Client: I have an antibody Fv designed against the HTH-type transcriptional regulator CdhR, possibly just one domain of it.

Target: MSPAADEDRLRDLAALRKVRDRIDRDYAQPLDVEALAAGVHMSAGHLSRQFKLVYGEPPYSYLMTRRIERAMALLRRGDVSVTEACFAVGFQSLGTFSTRFSELVGVSPSRYRADPGLGPGVPSWIEKQATRPIRNREAPTEPPA

Starting design: VH: EVQLQQSGPELVQPGASVKISCKTSGYNFTDYGMHWVKQSHGKSLEWIGGIYPSVDKISYKQSFKDKATLTVDKSSSTAYMELNSLTSEDSAVYYCATRSILYWGQGTLVTVSA VL: DILLTQSPAILSVSPGERVSFSCRASQSVDIDLHWFQQRINGSPRLLIEYASKSLSGIPSRFSGSGSGTDFTLTINSVESEDIADYYCQQGDNLPLTFGSGTKLEIK

Predicted complex (target, then binder):
């Protein structure tokens, strides 16, 4: 493999890590693939294909999974409503939130809020984020590896 | 202790505007949504809208979209609702409520005199 | 908009009686249905969330049941301090909506 090809691949991997880190930090913000791609000097199509190859799903799907996992943690706390959790994690529509939550979690958000034992647990790094109160975006905190 | 303190009663003429404040303490203001509710004399409660400061989201009931404007001042932990072009139909008690509509302000009476 | 119909408009009971409040939704709200008490000159007070889950500090004589479209709030032994208006509220769909209320009176 040529030195130029090795350097190109390393730049692409670094770019993909930046996008992943941006999504993990800013999951509640209105991010889109065009904006993510522009931030790392890739076309949207190239970013989506490479992100899926490296991380197993396209950037938008990864973003939605982050939001739902965070919503599960918020609902387990018991001090926010389904509506508040929906908007806190960046959904714009309660209907879309409920559909995506039910697809990923297997129960409705209201039933999960009332009895978190009905669904799967959340990953430990998301539980650490959820012990903080809901707030405006702060300086990013990297999730644990 | 969570407290929501609303501004005092308003007596206004038709066509005027009022801005009701809801000053909060005892919790992290940006971590929760703020809801506004109208209660006309002898009538049920009616949701006006909600504002979610952490994500700059505002949601209105359609009938209030052109009547009410919701804002917040994060530095003072205060929510505001402005009602414009007031008519006698707007005479009511207005409440702010937060944390899953668990904590309520004391209400602000708005009276629109003919 | 989801219409919540409360019946009856007025309940008159004697102290110690069991009383039930009805709330019917125009479409399913799953269990996203909540009950509030409002005493004269007071702000609303949340009693029951998500159909049946009592809030901390709410007397045990209050209970809620139902799912889908039909919901009930029950006071198993009414006390004089329970004189108030009672409202149901759904959170399943925006706009959030309240029922028309049921007034509880003591004979």
């Amino acid at each position: 493999m040529s030195p130029a090809a090795d350097e190109d691949r390393l730049r692409d991997l670094a770019a993909l890590r930046k996008v992943r880190d941006r999504i993990d930090r800013d999951y509640a913000q209105p991010l889109d693939v065009e904006a993510l791609a522009a931030g790392v000097h890739m076309s949207a199509g190239h970013l989506s294909r490479q992100f899926k190859l490296v991380y197993g799903e396209p950037p938008y799907s990864y973003l939605m999974t982050r939001r739902i996992e965070r919503a599960m943690a918020l609902l387990r706390r018991g001090d926010v409503s389904v509506t508040e959790a929906c908007f806190a994690v960046g959904f714009q529509s309660l209907g879309t939130f409920s559909t995506r939550f039910s697809e990923l979690v297997g129960v409705s958000p209201s039933r999960y809020r009332a009895d978190p034992g009905l669904g799967p647990g959340v990953p430990s790094w998301i539980e650490k984020q959820a012990t903080r109160p809901i707030r405006n975006r702060e300086a990013p905190t990297e999730p644990p590896a | 202790e969570v407290q929501l303190q609303q501004s005092g009663p308003e007596l206004v003429q038709p066509g005027a505007s009022v801005k009701i404040s809801c000053k909060t303490s005892g919790y992290n203001f940006t971590d929760y949504g703020m809801h506004w509710v109208k209660q006309s004399h002898g009538k049920s409660l009616e949701w006006i809208g909600g504002i979610y400061p952490s994500v700059d989201k505002i949601s209105y009931k359609q009938s209030f979209k052109d009547k009410a404007t919701l804002t917040v001042d994060k530095s003072s932990s205060t929510a505001y609702m402005e009602l414009n072009s007031l008519t006698s139909e707007d005479s009511a008690v207005y409440y702010c409520a937060t944390r899953s509509i668990l904590y309520w302000g004391q209400g602000t009476l708005v009276t629109v005199s003919a | 908009d989801i219409l919540l119909t409360q019946s009856p408009a007025i309940l008159s009971v004697s102290p110690g009686e069991r009383v039930s409040f009805s709330c019917r939704a125009s479409q399913s709200v799953d269990i996203d249905l909540h009950w509030f008490q409002q005493r004269i000159n007071g702000s609303p007070r949340l009693l029951i969330e998500y159909a049946s889950k009592s809030l901390s500090g709410i007397p045990s004589r209050f209970s809620g049941s139902g799912s889908g479209t039909d919901f009930t709030l029950t006071i198993n032994s009414v006390e004089s301090e329970d004189i108030a208006d009672y409202y149901c509220q759904q959170g399943d769909n925006l706009p959030l909506t309240f029922g028309s209320g049921t007034k509880l009176e003591i004979k």

How does it sit?

Consultant: Every structure and every effect on binding here is a computational prediction, not a measurement. Residues are numbered sequentially along each chain.

Heavy-chain Y32 and R99 meet the target's R77 and D79, while heavy-chain Y52, V55 and K57 lie against its helical stretch of E84, F87 and A88. Light-chain residues 30 to 32, E49 and Y50 cover the target's S108 to A114, with salt bridges to R111 and R113.

Client: Take heavy-chain Y32I/R99V with light-chain I31P. Y32 hydrogen-bonds to the target's R77 and D79, R99 pairs with D79, and I31 rests on S110 and R111.

Consultant: The modelled interface deteriorates sharply, leaving no reliable pose. Stripping both polar partners from D79 is a plausible cause, though proline may also distort the light-chain loop.

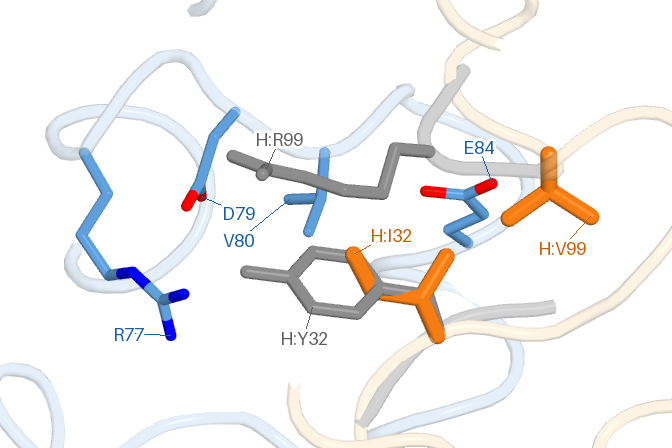
Heavy-chain Y32I/R99V overlaid on the earlier pose near R77, D79 and E84, with old side chains gray, new ones orange and target residues blue. These views use one predicted model apiece and draw its polar contacts as dashes; the description keeps to bonds found in a majority of the models.

Client: What about heavy-chain K57I, where the CDR-H2 lysine lies against the target's F87?

Consultant: That is predicted to be advantageous, and it becomes the baseline. Isoleucine keeps the contact, and a branched hydrocarbon probably suits an aromatic ring better than a flexible, charged side chain does.

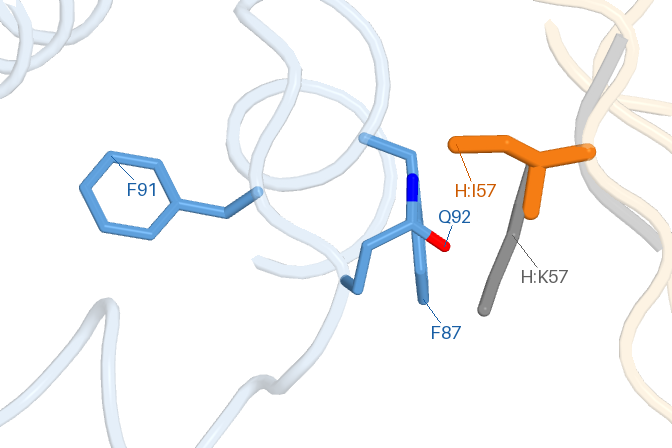
Heavy-chain K57I beside the target's F87, F91 and Q92.

Client: And light-chain E49P? This framework glutamate forms a salt bridge with the target's R113.

Consultant: It is predicted to be severely damaging, with no dependable placement of the antibody. Proline cannot pair with arginine and may strain the backbone just before CDR-L2, so either charge or shape could be responsible.

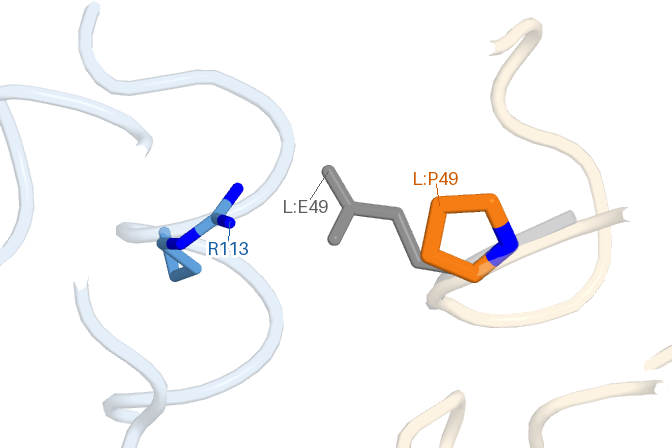
Light-chain E49P and the target's R113.

Client: Suppose heavy-chain Y32Q joins light-chain G91D/L94P. Y32 bonds to R77 and D79, G91 grazes the target's T83 and L94, and light-chain L94 contacts both F87 and the target's own L94.

Consultant: The modelled interface deteriorates drastically, and no convincing pose emerges. Glutamine lacks tyrosine's ring and reach, while aspartate and proline could reshape CDR-L3. Their effects cannot be separated. The baseline stands.

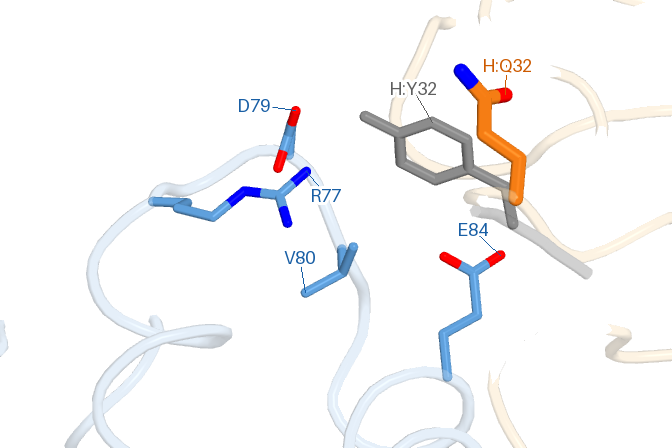
Heavy-chain Y32Q superimposed on the earlier pose, with the target's R77, D79, V80 and E84.

Client: Heavy-chain M34, in CDR-H1, has no consistent contact with the target. What does M34I do?

Consultant: It is predicted to be tolerated, with no real gain, so methionine stays. Isoleucine makes no lasting contact either, which likely explains the indifference.

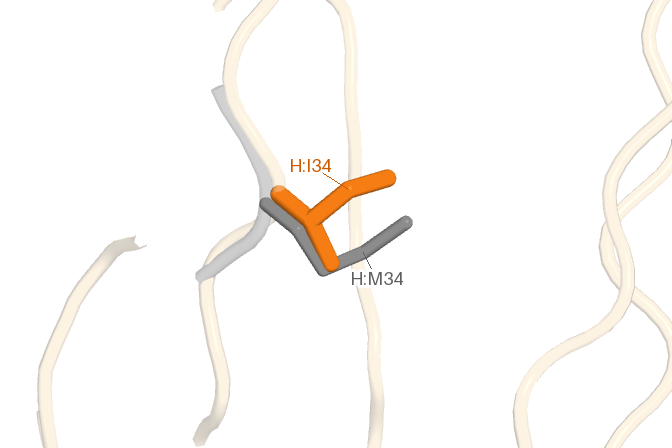
Heavy-chain M34I, with no target residue near enough to draw.

Client: Consider heavy-chain Y32D/R99Y with light-chain D32L. The heavy-chain pair holds the target's D79, and light-chain D32 sits against S110.

Consultant: Together they are predicted to be highly damaging, and the complex has no trustworthy pose. The target's D79 would lose its positive partner and face another acid, which is probably unfavorable. Leucine's share is unknown.

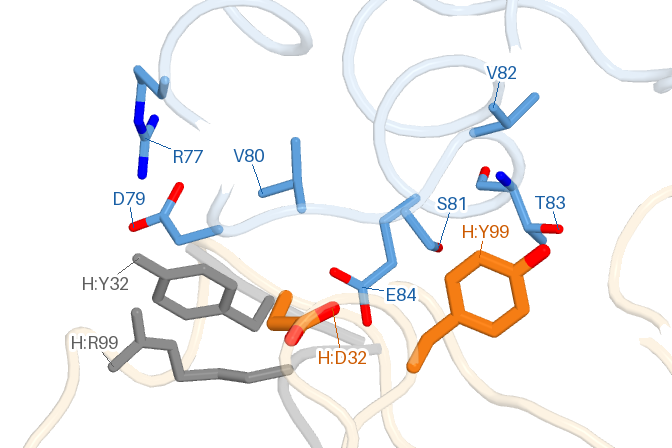
Heavy-chain Y32D/R99Y placed on the earlier pose, near the target's R77 and D79 through E84.

Client: How about heavy-chain G33L/Y52F with light-chain I31V? G33 only brushes the target's E84, Y52 lies on E84 and F87, and I31 on S110 and R111.

Consultant: The modelled interface improves, and all three replacements enter the baseline. Heavy-chain L33 packs against E84 and F87 and hydrogen-bonds to E84 through its backbone, while F52 also reaches A88. Light-chain V31 keeps the old contacts.

There are costs: heavy-chain S100 loses its packing on S81 and backbone bond to E84, and light-chain D30 loses a bond to S110. Fuller nonpolar coverage of the helix may outweigh these, though no single replacement can take the credit.

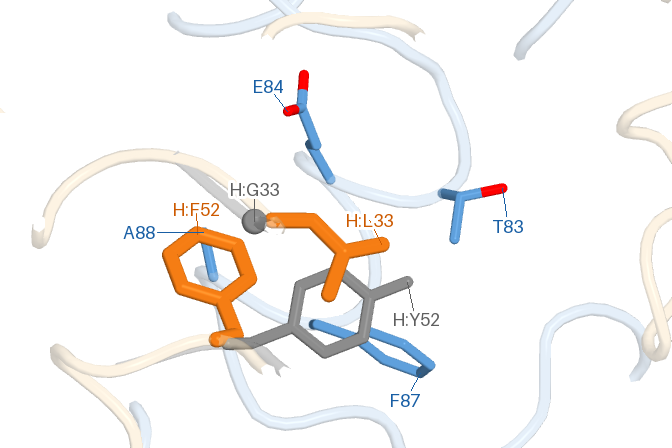
Heavy-chain G33L/Y52F against the target's T83, E84, F87 and A88.

Client: What happens with heavy-chain V55T/S100G and light-chain D32N? V55 touches the target's A88, S100 bonds to the backbone of S81, and D32 contacts S110.

Consultant: This variant is predicted to be tolerated, about level with the baseline, and is not carried forward. Heavy-chain T55 makes only glancing contacts, but G100 and R99 gain backbone bonds to E84, and I57 reaches the target's G90 and Q92. Light-chain N32 stays on S110. Gains and losses seem to cancel.

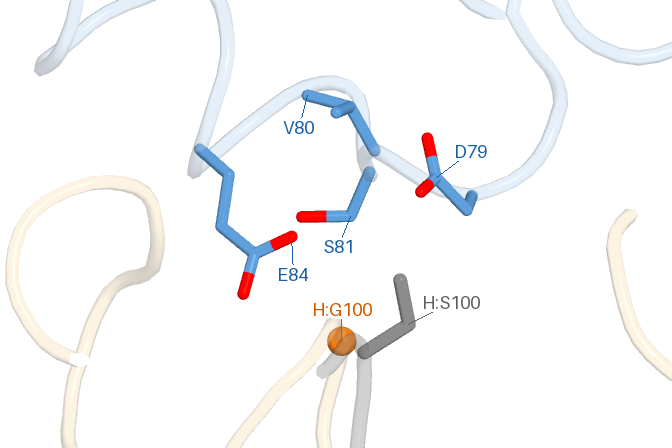
Heavy-chain S100G near the target's D79, V80, S81 and E84.

Client: And heavy-chain I57T/R99K with light-chain L94N? I57 contacts F87, R99 pairs with D79, and the light-chain leucine touches the target's F87 and L94.

Consultant: Here the modelled interface deteriorates, so the baseline holds. Heavy-chain K99 makes a backbone bond to E84 but no salt bridge to D79, and T57 stays on F87. Light-chain N94 leaves F87 and bonds to the target's backbone at Q92 and L94. Some packing on D79, E84 and A114 also disappears. The new bonds apparently fail to repay the lost ion pair and nonpolar contact.

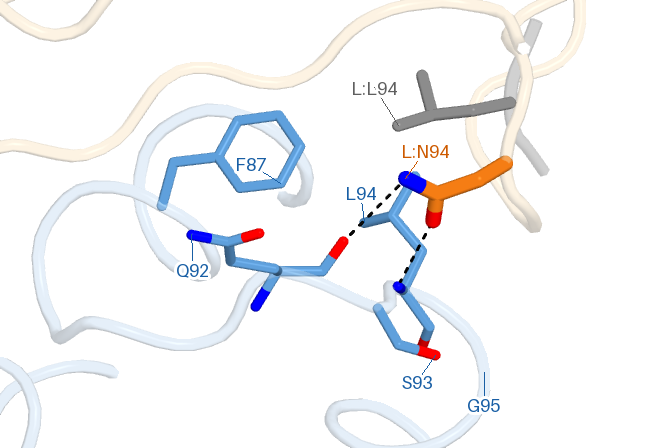
Light-chain L94N beside the target's F87 and Q92 through G95.

Client: Take heavy-chain S59N with light-chain K53N/G91L. S59 touches the target's F87, K53 sits near the like-charged R113, and G91 skims T83 and the target's L94.

Consultant: The combination is predicted to be very damaging, with no credible pose. Removing a repulsion ought to help, so crowding from the larger residues at heavy-chain 59 or light-chain 91 seems likelier, but there are no contacts to confirm it.

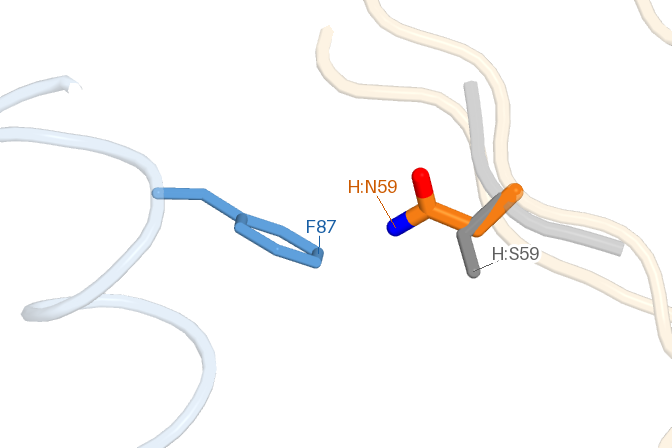
Heavy-chain S59N overlaid on the earlier pose beside the target's F87.

Client: What of heavy-chain L33Y/F52Y with light-chain Y50F? L33 and F52 cover E84 and F87. Y50 bonds to the backbone of the target's V82 and lies against V82, S110, R113 and A114.

Consultant: The modelled interface deteriorates greatly, although a pose remains. Light-chain F50 keeps the packing but has no hydroxyl for V82. Heavy-chain Y33 loses the backbone bond to E84, and Y52 no longer touches E84, though S100 regains its earlier contacts. Tyrosine at 52 is present in the starting design, so I suspect the missing hydroxyl or the bulk at 33 more.

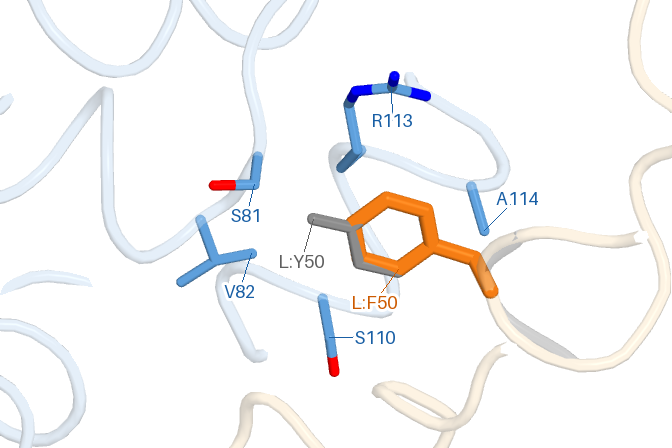
Light-chain Y50F, with the old binder laid onto the new pose, near the target's V82, S110, R113 and A114.

Client: Consider heavy-chain Y32N/L33R/S59P. Y32 bonds to the target's R77 and D79, L33 covers E84 and F87, and S59 touches F87.

Consultant: That is predicted to be strongly damaging, and no pose can be trusted. Asparagine may be too short to span R77 and D79, arginine brings bulk and charge beside F87, and proline could bend CDR-H2. Any of these might contribute.

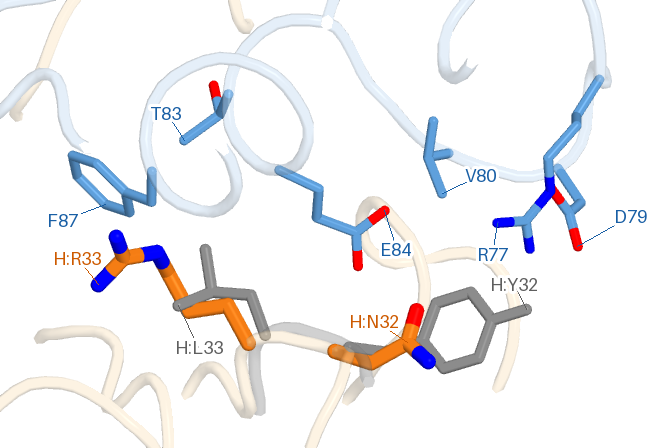
Heavy-chain Y32N/L33R superimposed on the earlier pose, with the target's R77, D79, E84 and F87.

Client: And heavy-chain Y32F/F52S with light-chain V31L? Y32 has those same bonds, F52 spans E84, F87 and A88, and V31 meets S110 and R111.

Consultant: The modelled interface deteriorates, and the baseline is unchanged. Heavy-chain F32 touches only E84, S52 has no stable contact, and L33 loses its bond to E84. Light-chain L31 adds a backbone bond to S110 and heavy-chain S100 recovers contacts, but these apparently cannot make up for the hydroxyl at 32 and the ring at 52.

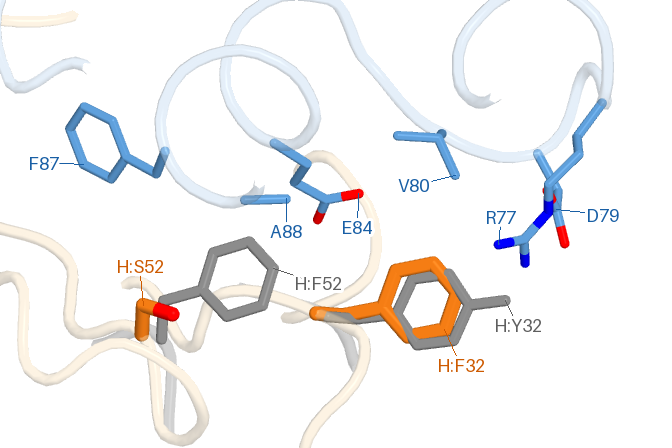
Heavy-chain Y32F/F52S near the target's R77, D79, E84, F87 and A88.

Client: What about light-chain D32N/D92N/L96E? D32 rests on the target's S110, while D92 and L96 only graze its L94 and T83, respectively.

Consultant: This variant is predicted to be advantageous and becomes the baseline. All three positions keep their contacts, and light-chain D30 regains a hydrogen bond to S110. Removing nearby acids may help D30 settle, but the contacts explain little, and D32N also appears in a variant with no net gain.

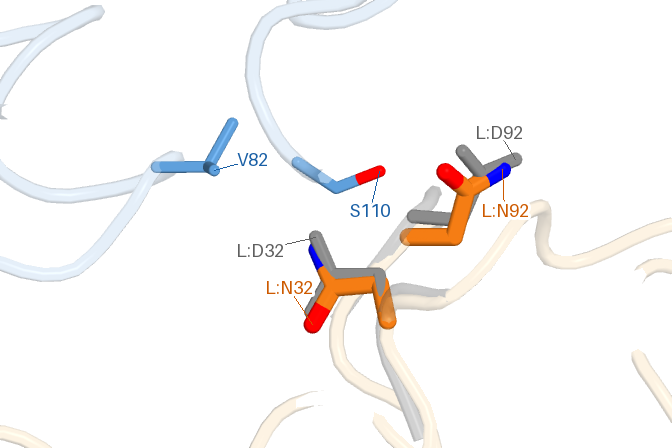
Light-chain D32N/D92N near the target's V82 and S110.

Client: Which design comes out best overall?

Consultant: That one, carrying heavy-chain G33L/Y52F/K57I and light-chain I31V/D32N/D92N/L96E. Its modelled interface improves greatly on the start and is predicted with confidence.

Final design: VH: EVQLQQSGPELVQPGASVKISCKTSGYNFTDYLMHWVKQSHGKSLEWIGGIFPSVDIISYKQSFKDKATLTVDKSSSTAYMELNSLTSEDSAVYYCATRSILYWGQGTLVTVSA VL: DILLTQSPAILSVSPGERVSFSCRASQSVDVNLHWFQQRINGSPRLLIEYASKSLSGIPSRFSGSGSGTDFTLTINSVESEDIADYYCQQGNNLPETFGSGTKLEIK

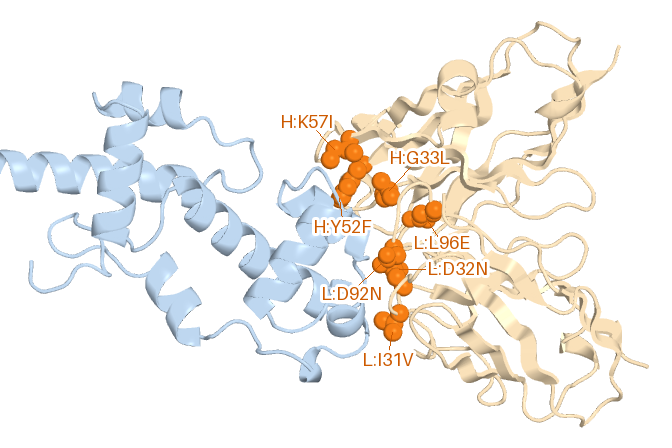
The final complex, with the target pale blue, the binder pale orange and side chains that differ from the start as orange spheres.

Client: So what does this target want from a binder?

Consultant: The predictions favor nonpolar cover around the target's F87, flanked by specific polar partners. That cover means leucine at heavy-chain 33, phenylalanine at 52, isoleucine at 57 and leucine at light-chain 94, although only the isoleucine's benefit is shown alone.

The target's R77 and D79 appear to need heavy-chain Y32, hydroxyl included, and D79 pairs with R99, a role lysine does not fill. On the light chain, the predictions favor acids at 30 and 49 facing R111 and R113, a small nonpolar residue at 31, and Y50 bonding to the backbone of V82.

They disfavor prolines at the interface, enlarging light-chain G91 or heavy-chain S59, putting tyrosine or arginine at heavy-chain 33, and removing the partners of D79. Most of these warnings come from combined replacements, so each is less certain than the overall pattern.